Researcher: The target is a monooxygenase from Chloroflexota, with this sequence: MSDMLLQLNFKYNVTSAEYEGAVSPLADQFAAVPGLRWKIWMINETESEAGGIYLFEDEASLKALLESELAAGVMAHPALSDFSVKTFAVMDALTVVTRGPVG

The starting antibody Fv, with its heavy chain (HC) and light chain (LC) each numbered sequentially, is: VH: EVKLVESGPELKKPGETVKISCKASGFTFTDYSINWVKQAPGKGLKWMGWINTETGKPTYADDFKGRFAFSLETSASTAYLQINNLKNEDTATYFCARLGPFGYGLAYWGQGTTLTVSS VL: DIVMTQAPATLSVTPGDRVSLSCRASQSIYKYLYWYQQKSHESPRLLLKYASELESGIPSRFSGSGSGSDFTLTINSVEPEDVGMYYCQNINFNYYTFGGGTKLEIK

Predicted starting complex, target first:
């Protein structure tokens, strides 16, 4: 099964420090997500935009996260809006050439 | 220790202007937004809106779009509520409040500023 | 907009009673529901966040339950110091809504 990428981004309407405080406790929960190989946490303080790039071992584990209680809490979070949820397969040969951290 | 200290009681007449202050201490002022809550005598709590202390952008609840203005003096760690063209219905206690560090509940409250508007 | 309805408006109890206060949202708010206590002549105090998570320093006799649109605050054994107003609040993107409140008083 091919590795799958999730791009999940959104806007926040609180301060960047309020955002970081709200999500910092979730790091351990995301680390325990079945089939998640890694997550890169991203923030653009100037645009009040944040999110992550997630590498999953297969499509089933990616879908399981999106259907989970953890994802439901994020998607319904009162400080977040303008969600962008995109999924991609890894282009393996090209990714290897540029030393992308895949599997 | 997080503290929000509001200015003292105000007695005003209709048509006047009032400016209520909320001085913050015990945290980095620009890290947490300041909310304003109105409580008329014998009535419940009514959220007025908030000001993002990082950006200075205010957000007003529908009933408070108009005569009400939120502002900041960042160098003094102080938020302000200004009410223009005062009406008798503005008689209330006005609280400032701040979110807790790990949740969106209003965990820290000022002591409230009592405003009386009477002829 | 979301309307928060609290019931009953007044609850008269005897110390030691187990009591429950109701809060209903006009649409699903998942678990973004917060409870506050306000004693006479005091500022509100946050009791519970995320419908059921006890705020630091709040006695364990307070608990919360519910998800979606129906929520309950329970005081397992009421103490005389618990007299006051109880408000629920929904927080959503760019708007916060308080319920009308429930007054708790001793018979």
């Amino acid at each position: 099964m091919s590795d799958m990428l999730l791009q999940l981004n959104f806007k926040y309407n609180v301060t960047s420090a309020e955002y970081e405080g709200a999500v910092s406790p979730l790091a351990d929960q995301f680390a325990a997500v079945p089939g998640l190989r890694w997550k890169i946490w991203m923030i653009n303080e100037t645009e009040s935009e944040a999110g992550g790039i997630y590498l999953f071992e297969d499509e089933a584990s990616l879908k399981a996260l999106l259907e989970s209680e953890l994802a439901a809490g994020v998607m319904a979070h009162p400080a977040l809006s303008d969600f962008s949820v995109k999924t991609f397969a890894v282009m393996d040969a090209l990714t290897v050439v540029t030393r992308g951290p895949v599997g | 220790e997080v503290k929000l200290v509001e200015s003292g009681p105000e007695l005003k007449k209709p048509g006047e202007t009032v400016k209520i202050s909320c001085k913050a201490s015990g945290f980095t002022f620009t890290d947490y937004s300041i909310n304003w809550v109105k409580q008329a005598p014998g009535k419940g709590l009514k959220w007025m809106g908030w000001i993002n202390t990082e950006t200075g952008k205010p957000t007003y609840a529908d009933d408070f779009k108009g005569r009400f203005a939120f502002s900041l003096e960042t160098s003094a760690s102080t938020a302000y509520l200004q009410i223009n063209n005062l009406k008798n219905e503005d008689t209330a206690t006005y609280f400032c409040a701040r979110l807790g560090p790990f949740g969106y509940g209003l965990a820290y409250w000022g002591q409230g500023t009592t405003l009386t508007v009477s002829s | 907009d979301i309307v928060m309805t609290q019931a009953p408006a007044t609850l008269s109890v005897t110390p030691g009673d187990r009591v429950s206060l109701s809060c209903r949202a006009s649409q699903s708010i998942y678990k973004y529901l917060y409870w506050y206590q306000q004693k006479s002549h005091e500022s509100p105090r946050l009791l519970l966040k995320y419908a059921s998570e006890l705020e630091s320093g709040i006695p364990s006799r307070f608990s919360g339950s519910g998800s979606g649109s129906d929520f309950t605050l329970t005081i397992n054994s009421v103490e005389p110091e618990d007299v006051g107003m109880y408000y629920c609040q929904n927080i959503n993107f760019n708007y916060y809504t308080f319920g009308g409140g429930t007054k708790l008083e001793i018979k």

Modeller: Every structure and every effect on binding here is a computed prediction, not a measurement.

Researcher: What does HC Ser33Leu do?

Modeller: This variant is expected to be a weaker binder than the starting design. HC Ser33, in CDR-H1, hydrogen-bonds to target Glu18 through both its backbone and its side chain. With leucine there, the antibody cannot be placed reliably on the target, so the new contacts are unknown. Leucine is bulkier and has no hydroxyl, which probably suits a spot beside a carboxylate poorly. The starting sequence remains the working design.

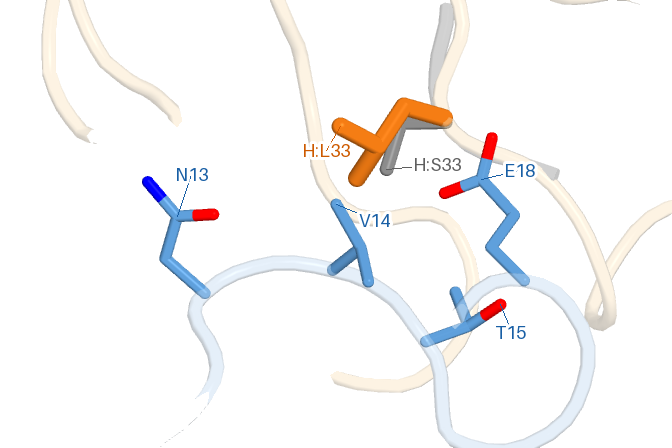
HC Ser33Leu is shown near target Asn13, Val14, Thr15 and Glu18, with the old side chain in gray, the new one in orange and the target's residues in blue. The close-ups each come from a single predicted structure, whose polar contacts are dashed; a bond that most other predictions lack is treated as absent in the text.

Researcher: What about LC Tyr30Arg, in CDR-L1?

Modeller: A weaker binder is expected, and the working design keeps its tyrosine. That ring rests against target Gly73, where the lack of a side chain leaves the helix surface open. The arginine variant has no dependable modelled pose, so the contacts cannot show why it fares worse.

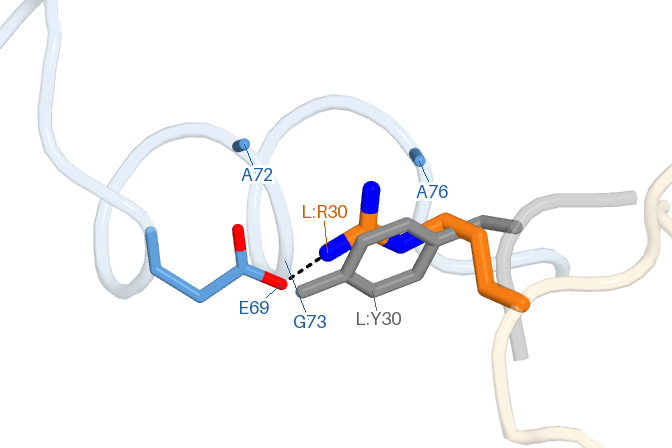
LC Tyr30Arg is shown with target Glu69, Ala72, Gly73 and Ala76.

Researcher: And HC Leu99Met, in CDR-H3?

Modeller: Predicted binding is about the same, so the mutation is not carried forward. Leucine only grazes target Glu18, and methionine does likewise. Exchanging hydrophobic side chains of similar size seems to matter little where there is so little contact.

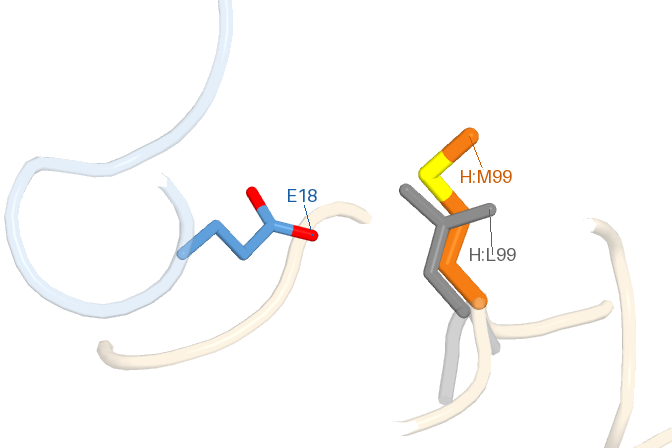
HC Leu99Met is shown beside target Glu18.

Researcher: How does HC Gly103Phe fare in the same loop?

Modeller: It is expected to be a stronger binder, and it becomes the working design. The glycine makes no consistent contact with the target, whereas phenylalanine packs against target Val14, Ala22, His77, Pro78 and Ala79. Its neighbour, HC Tyr104, gives up its contacts with the first three of those. The new ring thus takes over a largely nonpolar patch formed by two separate stretches of the target, and it plausibly fills that patch better than the tyrosine can from next door.

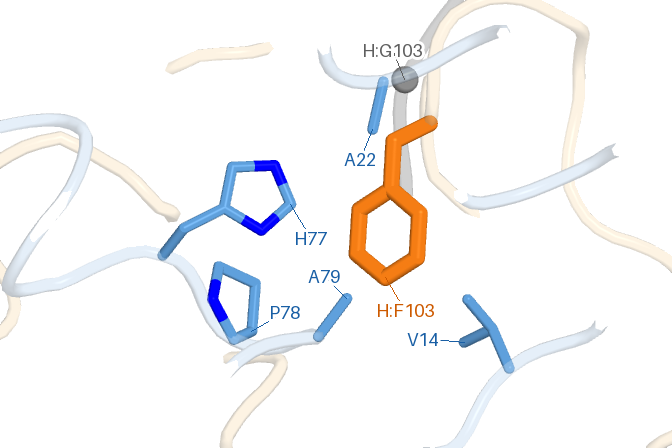
HC Gly103Phe is shown among target Val14, Ala22, His77, Pro78 and Ala79.

Researcher: With HC Phe103 in place, what comes of HC Glu54Met?

Modeller: That variant is expected to be a much weaker binder and is set aside. HC Glu54, in CDR-H2, lies against target Thr15 and Ser16 and hydrogen-bonds to both the backbone and the side chain of Ser16. Methionine keeps only the Thr15 contact. Elsewhere, a hydrogen bond that LC Tyr30 makes to target Glu69 in the working design also disappears. The mutation does remove a negative charge close to target Glu45, but the lost hydrogen bonds apparently outweigh any relief from repulsion.

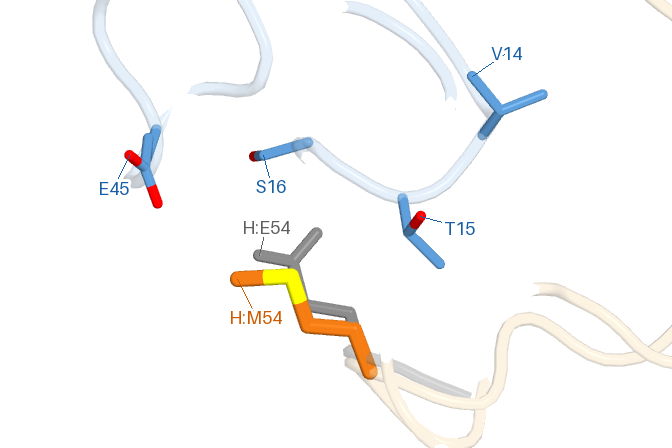
HC Glu54Met is shown with target Val14, Thr15, Ser16 and Glu45.

Researcher: What is the prediction for HC Ser33Asn?

Modeller: It points to a weaker binder, so serine stays. Asparagine preserves the backbone hydrogen bond to target Glu18 but loses the one from the side chain. An amide can donate hydrogen bonds, so the likely difficulty is geometry: its donor sits farther from the backbone than serine's hydroxyl does.

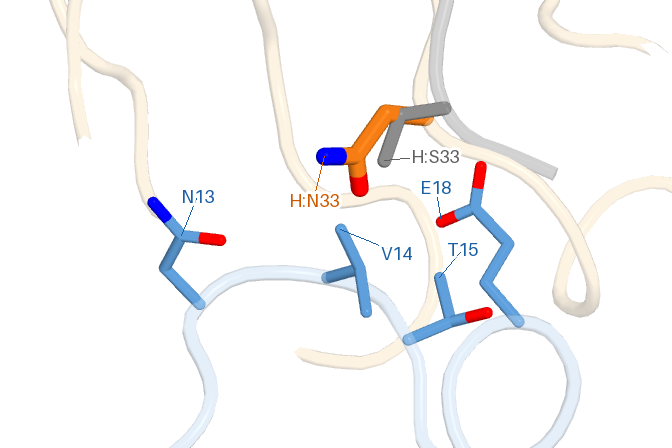
HC Ser33Asn is shown with target Asn13, Val14, Thr15 and Glu18.

Researcher: What happens with HC Phe103Trp?

Modeller: Tryptophan is expected to give a weaker binder, and phenylalanine is retained. Both rings touch the same target residues, Val14, Ala22, His77, Pro78 and Ala79, so the contacts do not explain the difference. The larger indole may simply fit the patch less comfortably.

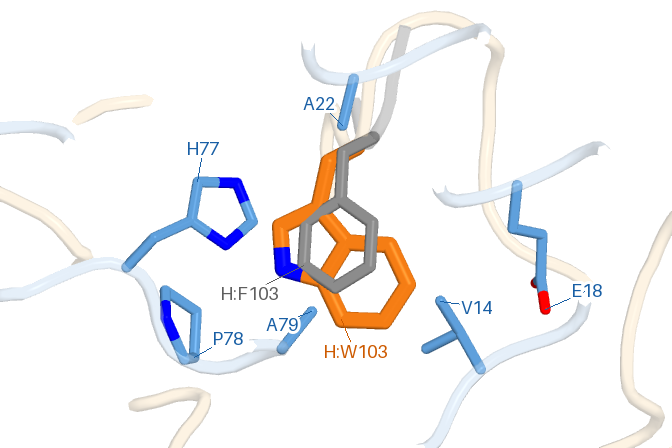
HC Phe103Trp is shown among target Val14, Glu18, Ala22, His77, Pro78 and Ala79.

Researcher: And HC Glu54Phe?

Modeller: This is expected to be a weaker binder than the working design, which stays as it is. Phenylalanine touches target Thr15 but loses the packing and hydrogen bonds with Ser16. A new contact between LC Phe93 and target Tyr12 does not appear to compensate. As with methionine, the probable cost is the loss of oxygens that accept hydrogen bonds from target Ser16.

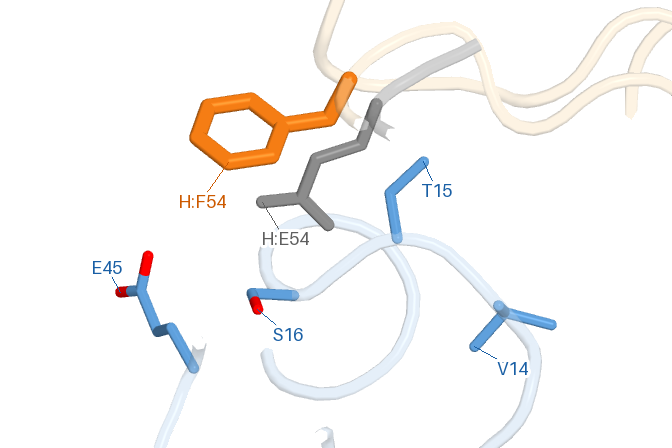
HC Glu54Phe is shown with target Val14, Thr15, Ser16 and Glu45.

Researcher: What does reversing the charge with HC Glu54Arg do?

Modeller: A much weaker binder is expected, so glutamate is kept. In principle arginine could pair with target Glu45, but no reliable pose emerges to support that. Glutamate can accept a hydrogen bond from the backbone NH of target Ser16, at the start of a helix, and an arginine side chain cannot. Together, these substitutions suggest that bonding to Ser16 matters more than complementing the nearby charge.

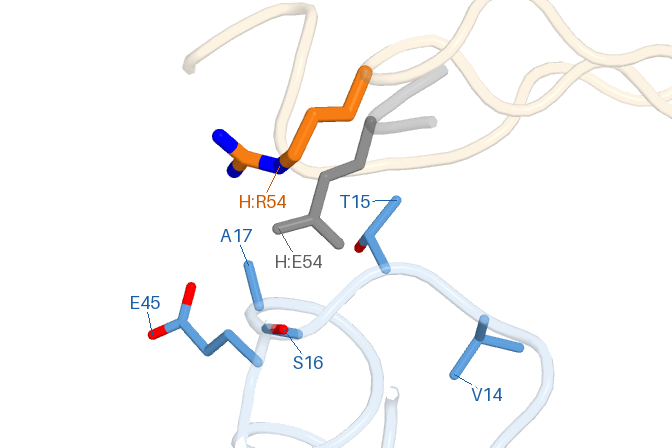
HC Glu54Arg is shown with target Val14, Thr15, Ser16, Ala17 and Glu45.

Researcher: On the light chain, how does LC Tyr32Ser come out?

Modeller: It is expected to be a far weaker binder and is dropped. This CDR-L1 tyrosine hydrogen-bonds to the backbone of target Gly73 and lies against Ala76, His77 and Pro78. The variant's placement is too uncertain to read contacts from. Serine still has a hydroxyl, but presumably it is too short to cover the surface that the ring covers.

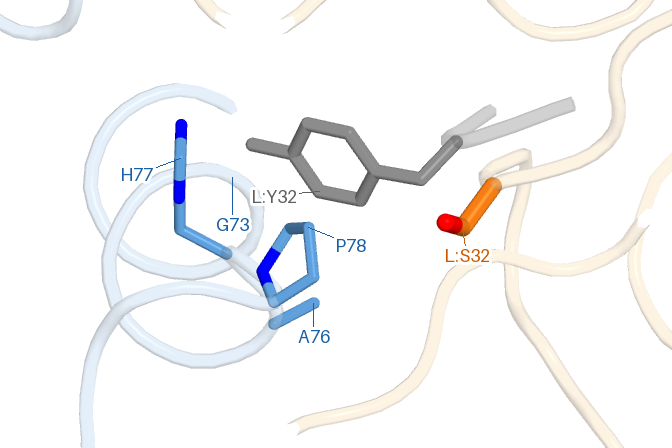
LC Tyr32Ser is shown with target Gly73, Ala76, His77 and Pro78.

Researcher: What about HC Ser33Glu?

Modeller: Here too the expectation is a much weaker binder, and the working design is unchanged. There is no trustworthy model of how this variant sits. Serine's hydroxyl bonds to target Glu18, so glutamate would replace a small donor with a larger, negatively charged group beside another carboxylate. Repulsion could explain why it costs more than asparagine does.

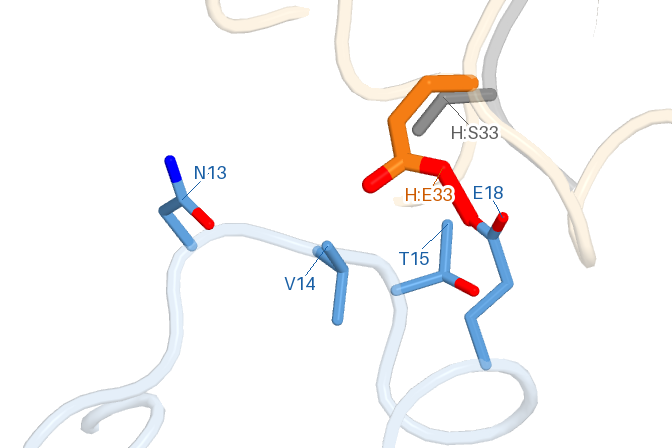
HC Ser33Glu is shown with target Asn13, Val14, Thr15 and Glu18.

Researcher: One position earlier, what does HC Tyr32Phe do?

Modeller: It is expected to be an about equally strong binder, so tyrosine stays. Either ring packs against target Glu18. That suggests the ring supplies the useful contact at this CDR-H1 position, and the hydroxyl adds little.

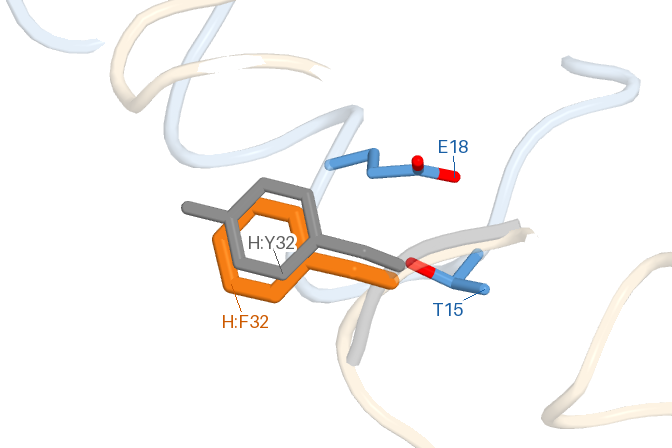
HC Tyr32Phe is shown beside target Thr15 and Glu18.

Researcher: And LC Ile91Glu, in CDR-L3?

Modeller: The variant is expected to be a much weaker binder and is not adopted. Isoleucine makes a nonpolar contact with target Pro78, while the glutamate variant has no well-defined position on the target. A carboxylate pressed against a proline ring would lose water without gaining a polar partner, which is a plausible reason for the drop.

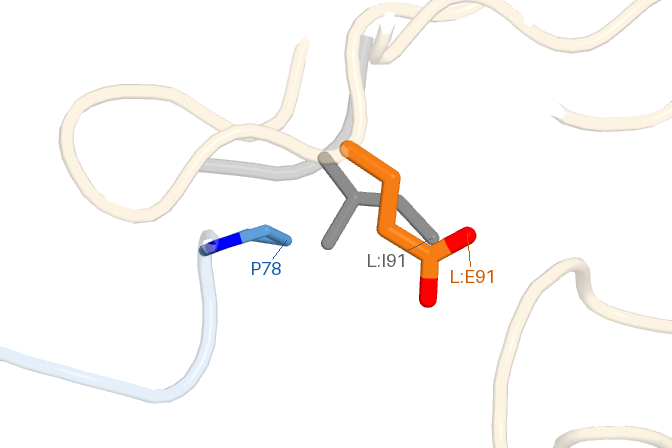
LC Ile91Glu is shown beside target Pro78, with the variant laid onto the working design's pose.

Researcher: What does LC Tyr30Arg give in the current working design?

Modeller: This time it is expected to be a stronger binder, and it joins HC Gly103Phe in the working design. In this background the tyrosine hydrogen-bonds to target Glu69 and touches Glu69, Gly73 and Ala76. Arginine forms a salt bridge with Glu69 and keeps the Ala76 contact. Nearby, LC Tyr32 loses its hydrogen bond to the target Gly73 backbone and its contact with Ala76, but the charge pair seems to outweigh that.

The same mutation is predicted to weaken the starting design, and the only sequence difference between the two backgrounds is HC Gly103Phe. Perhaps the phenylalanine settles the antibody so that LC position 30 can reach target Glu69. A mutation's effect can depend on a residue in the other chain.

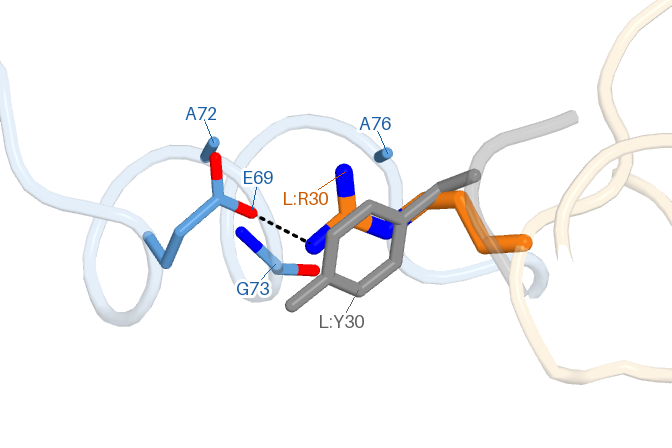
LC Tyr30Arg is shown with target Glu69, Ala72, Gly73 and Ala76.

Researcher: From that design, how does LC Asn94Tyr fare?

Modeller: A weaker binder is expected, so asparagine remains. Its amide, in CDR-L3, hydrogen-bonds to target Asn13, whereas tyrosine finds no lasting contact with the target. The backbone of LC Phe93 picks up a hydrogen bond to target Asn13, but that apparently does not make up for the loss.

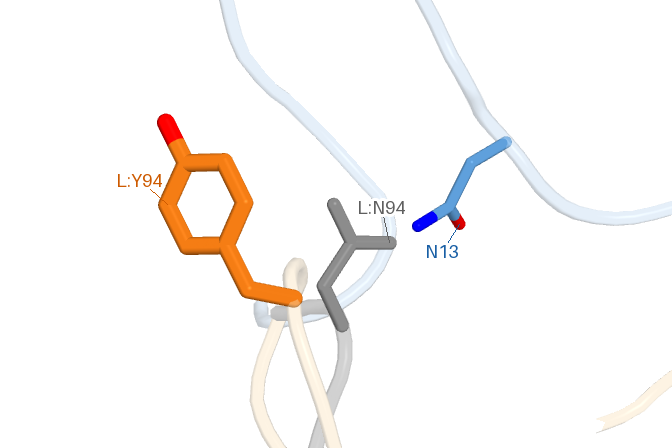
LC Asn94Tyr is shown beside target Asn13.

Researcher: What about the neighbouring mutation, LC Phe93Tyr?

Modeller: It is expected to make a weaker binder and is left out. Phenylalanine packs against target Asn13, Pro78, Ala79, Leu80 and Ser81, and its backbone hydrogen-bonds to that of Pro78. Tyrosine keeps all of this and adds a hydrogen bond to Ser81, so the contacts do not account for the result. Partly burying the hydroxyl might cost more than the new bond returns.

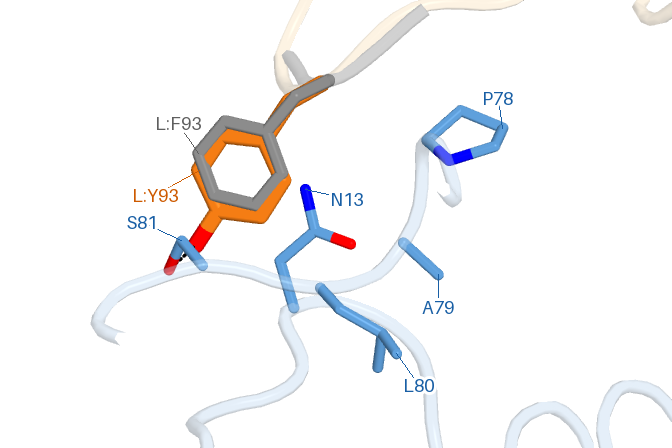
LC Phe93Tyr is shown among target Asn13, Pro78, Ala79, Leu80 and Ser81.

Researcher: What is the outcome of HC Tyr32Asp?

Modeller: Aspartate is expected to give a far weaker binder, so tyrosine is kept. The complex cannot be modelled with any certainty. The mutation removes the ring that lies against target Glu18 and would put a like charge near it. Since phenylalanine is tolerated here, the lost ring, the added charge or both are the likely cause.

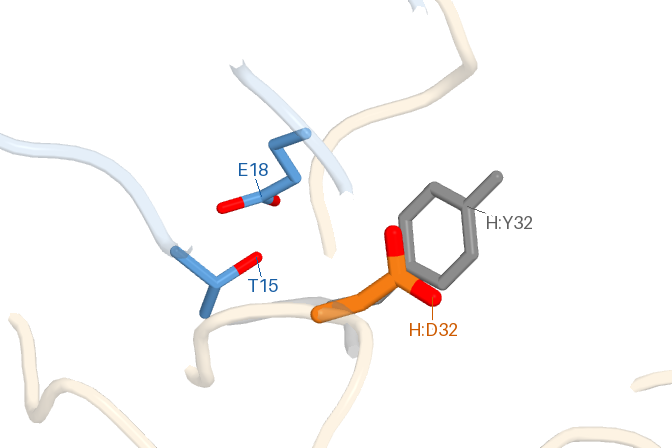
HC Tyr32Asp is shown beside target Thr15 and Glu18.

Researcher: And HC Ser33Gln?

Modeller: Compared with the working design, it is expected to be a weaker binder, and serine stays. Like asparagine, glutamine holds the backbone hydrogen bond to target Glu18 and loses the side-chain one. Leucine, asparagine, glutamate and glutamine are all larger than serine and all lack its hydroxyl, which suggests the position needs a small, precisely placed donor.

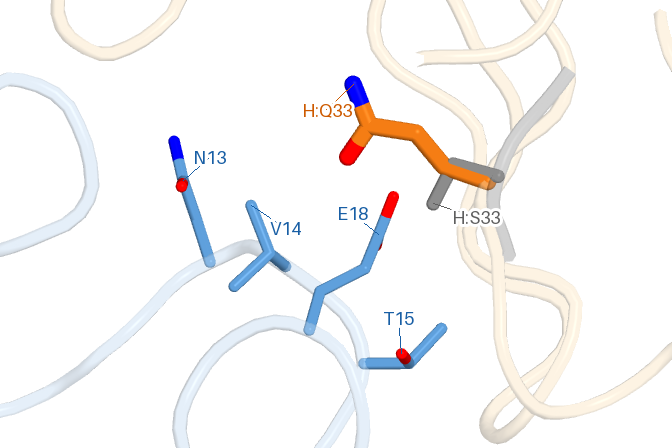
HC Ser33Gln is shown with target Asn13, Val14, Thr15 and Glu18.

Researcher: Which design is best overall?

Modeller: HC Gly103Phe + LC Tyr30Arg, which is expected to be a much stronger binder than the starting design, although confidence in its modelled interface is only moderate. Its sequence is: VH: EVKLVESGPELKKPGETVKISCKASGFTFTDYSINWVKQAPGKGLKWMGWINTETGKPTYADDFKGRFAFSLETSASTAYLQINNLKNEDTATYFCARLGPFFYGLAYWGQGTTLTVSS VL: DIVMTQAPATLSVTPGDRVSLSCRASQSIRKYLYWYQQKSHESPRLLLKYASELESGIPSRFSGSGSGSDFTLTINSVEPEDVGMYYCQNINFNYYTFGGGTKLEIK

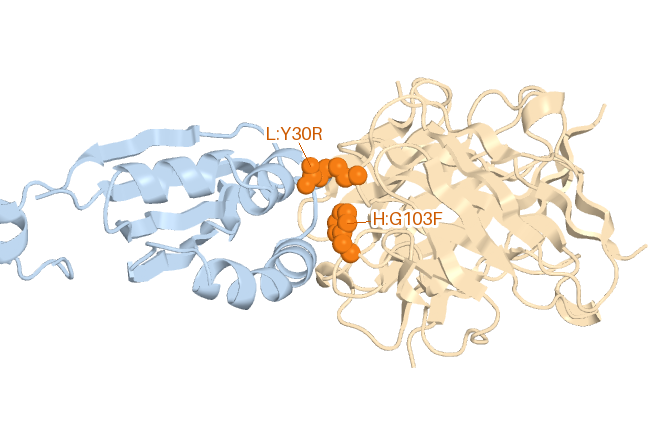
The whole final complex is shown with the target in pale blue, the binder in pale orange and the side chains of HC Gly103Phe + LC Tyr30Arg as orange spheres.

Researcher: What does this target want from a binder?

Modeller: The predictions favor nonpolar and aromatic packing around target Pro78. That means phenylalanine at HC 103, which also reaches target Ala22, together with tyrosine at LC 32, isoleucine at LC 91 and phenylalanine at LC 93.

Around that patch, they favor well-matched polar partners: HC Ser33 for target Glu18, HC Glu54 for target Ser16, LC Asn94 for target Asn13 and, once HC Phe103 is present, LC Arg30 for target Glu69. Either tyrosine or phenylalanine serves at HC 32. HC Asp31, Trp50, Asn52 and Phe102 also touch the target in the final model, but no variant tests them.

The predictions argue against acidic side chains beside target Glu18 or Pro78, larger residues at HC 33, a small one at LC 32, and giving up HC Glu54 just because a like charge is near. They also favor leaving HC Phe103 and LC Phe93 as they are, since a bigger ring at the first or an added hydroxyl at the second is expected to weaken binding even with every contact preserved.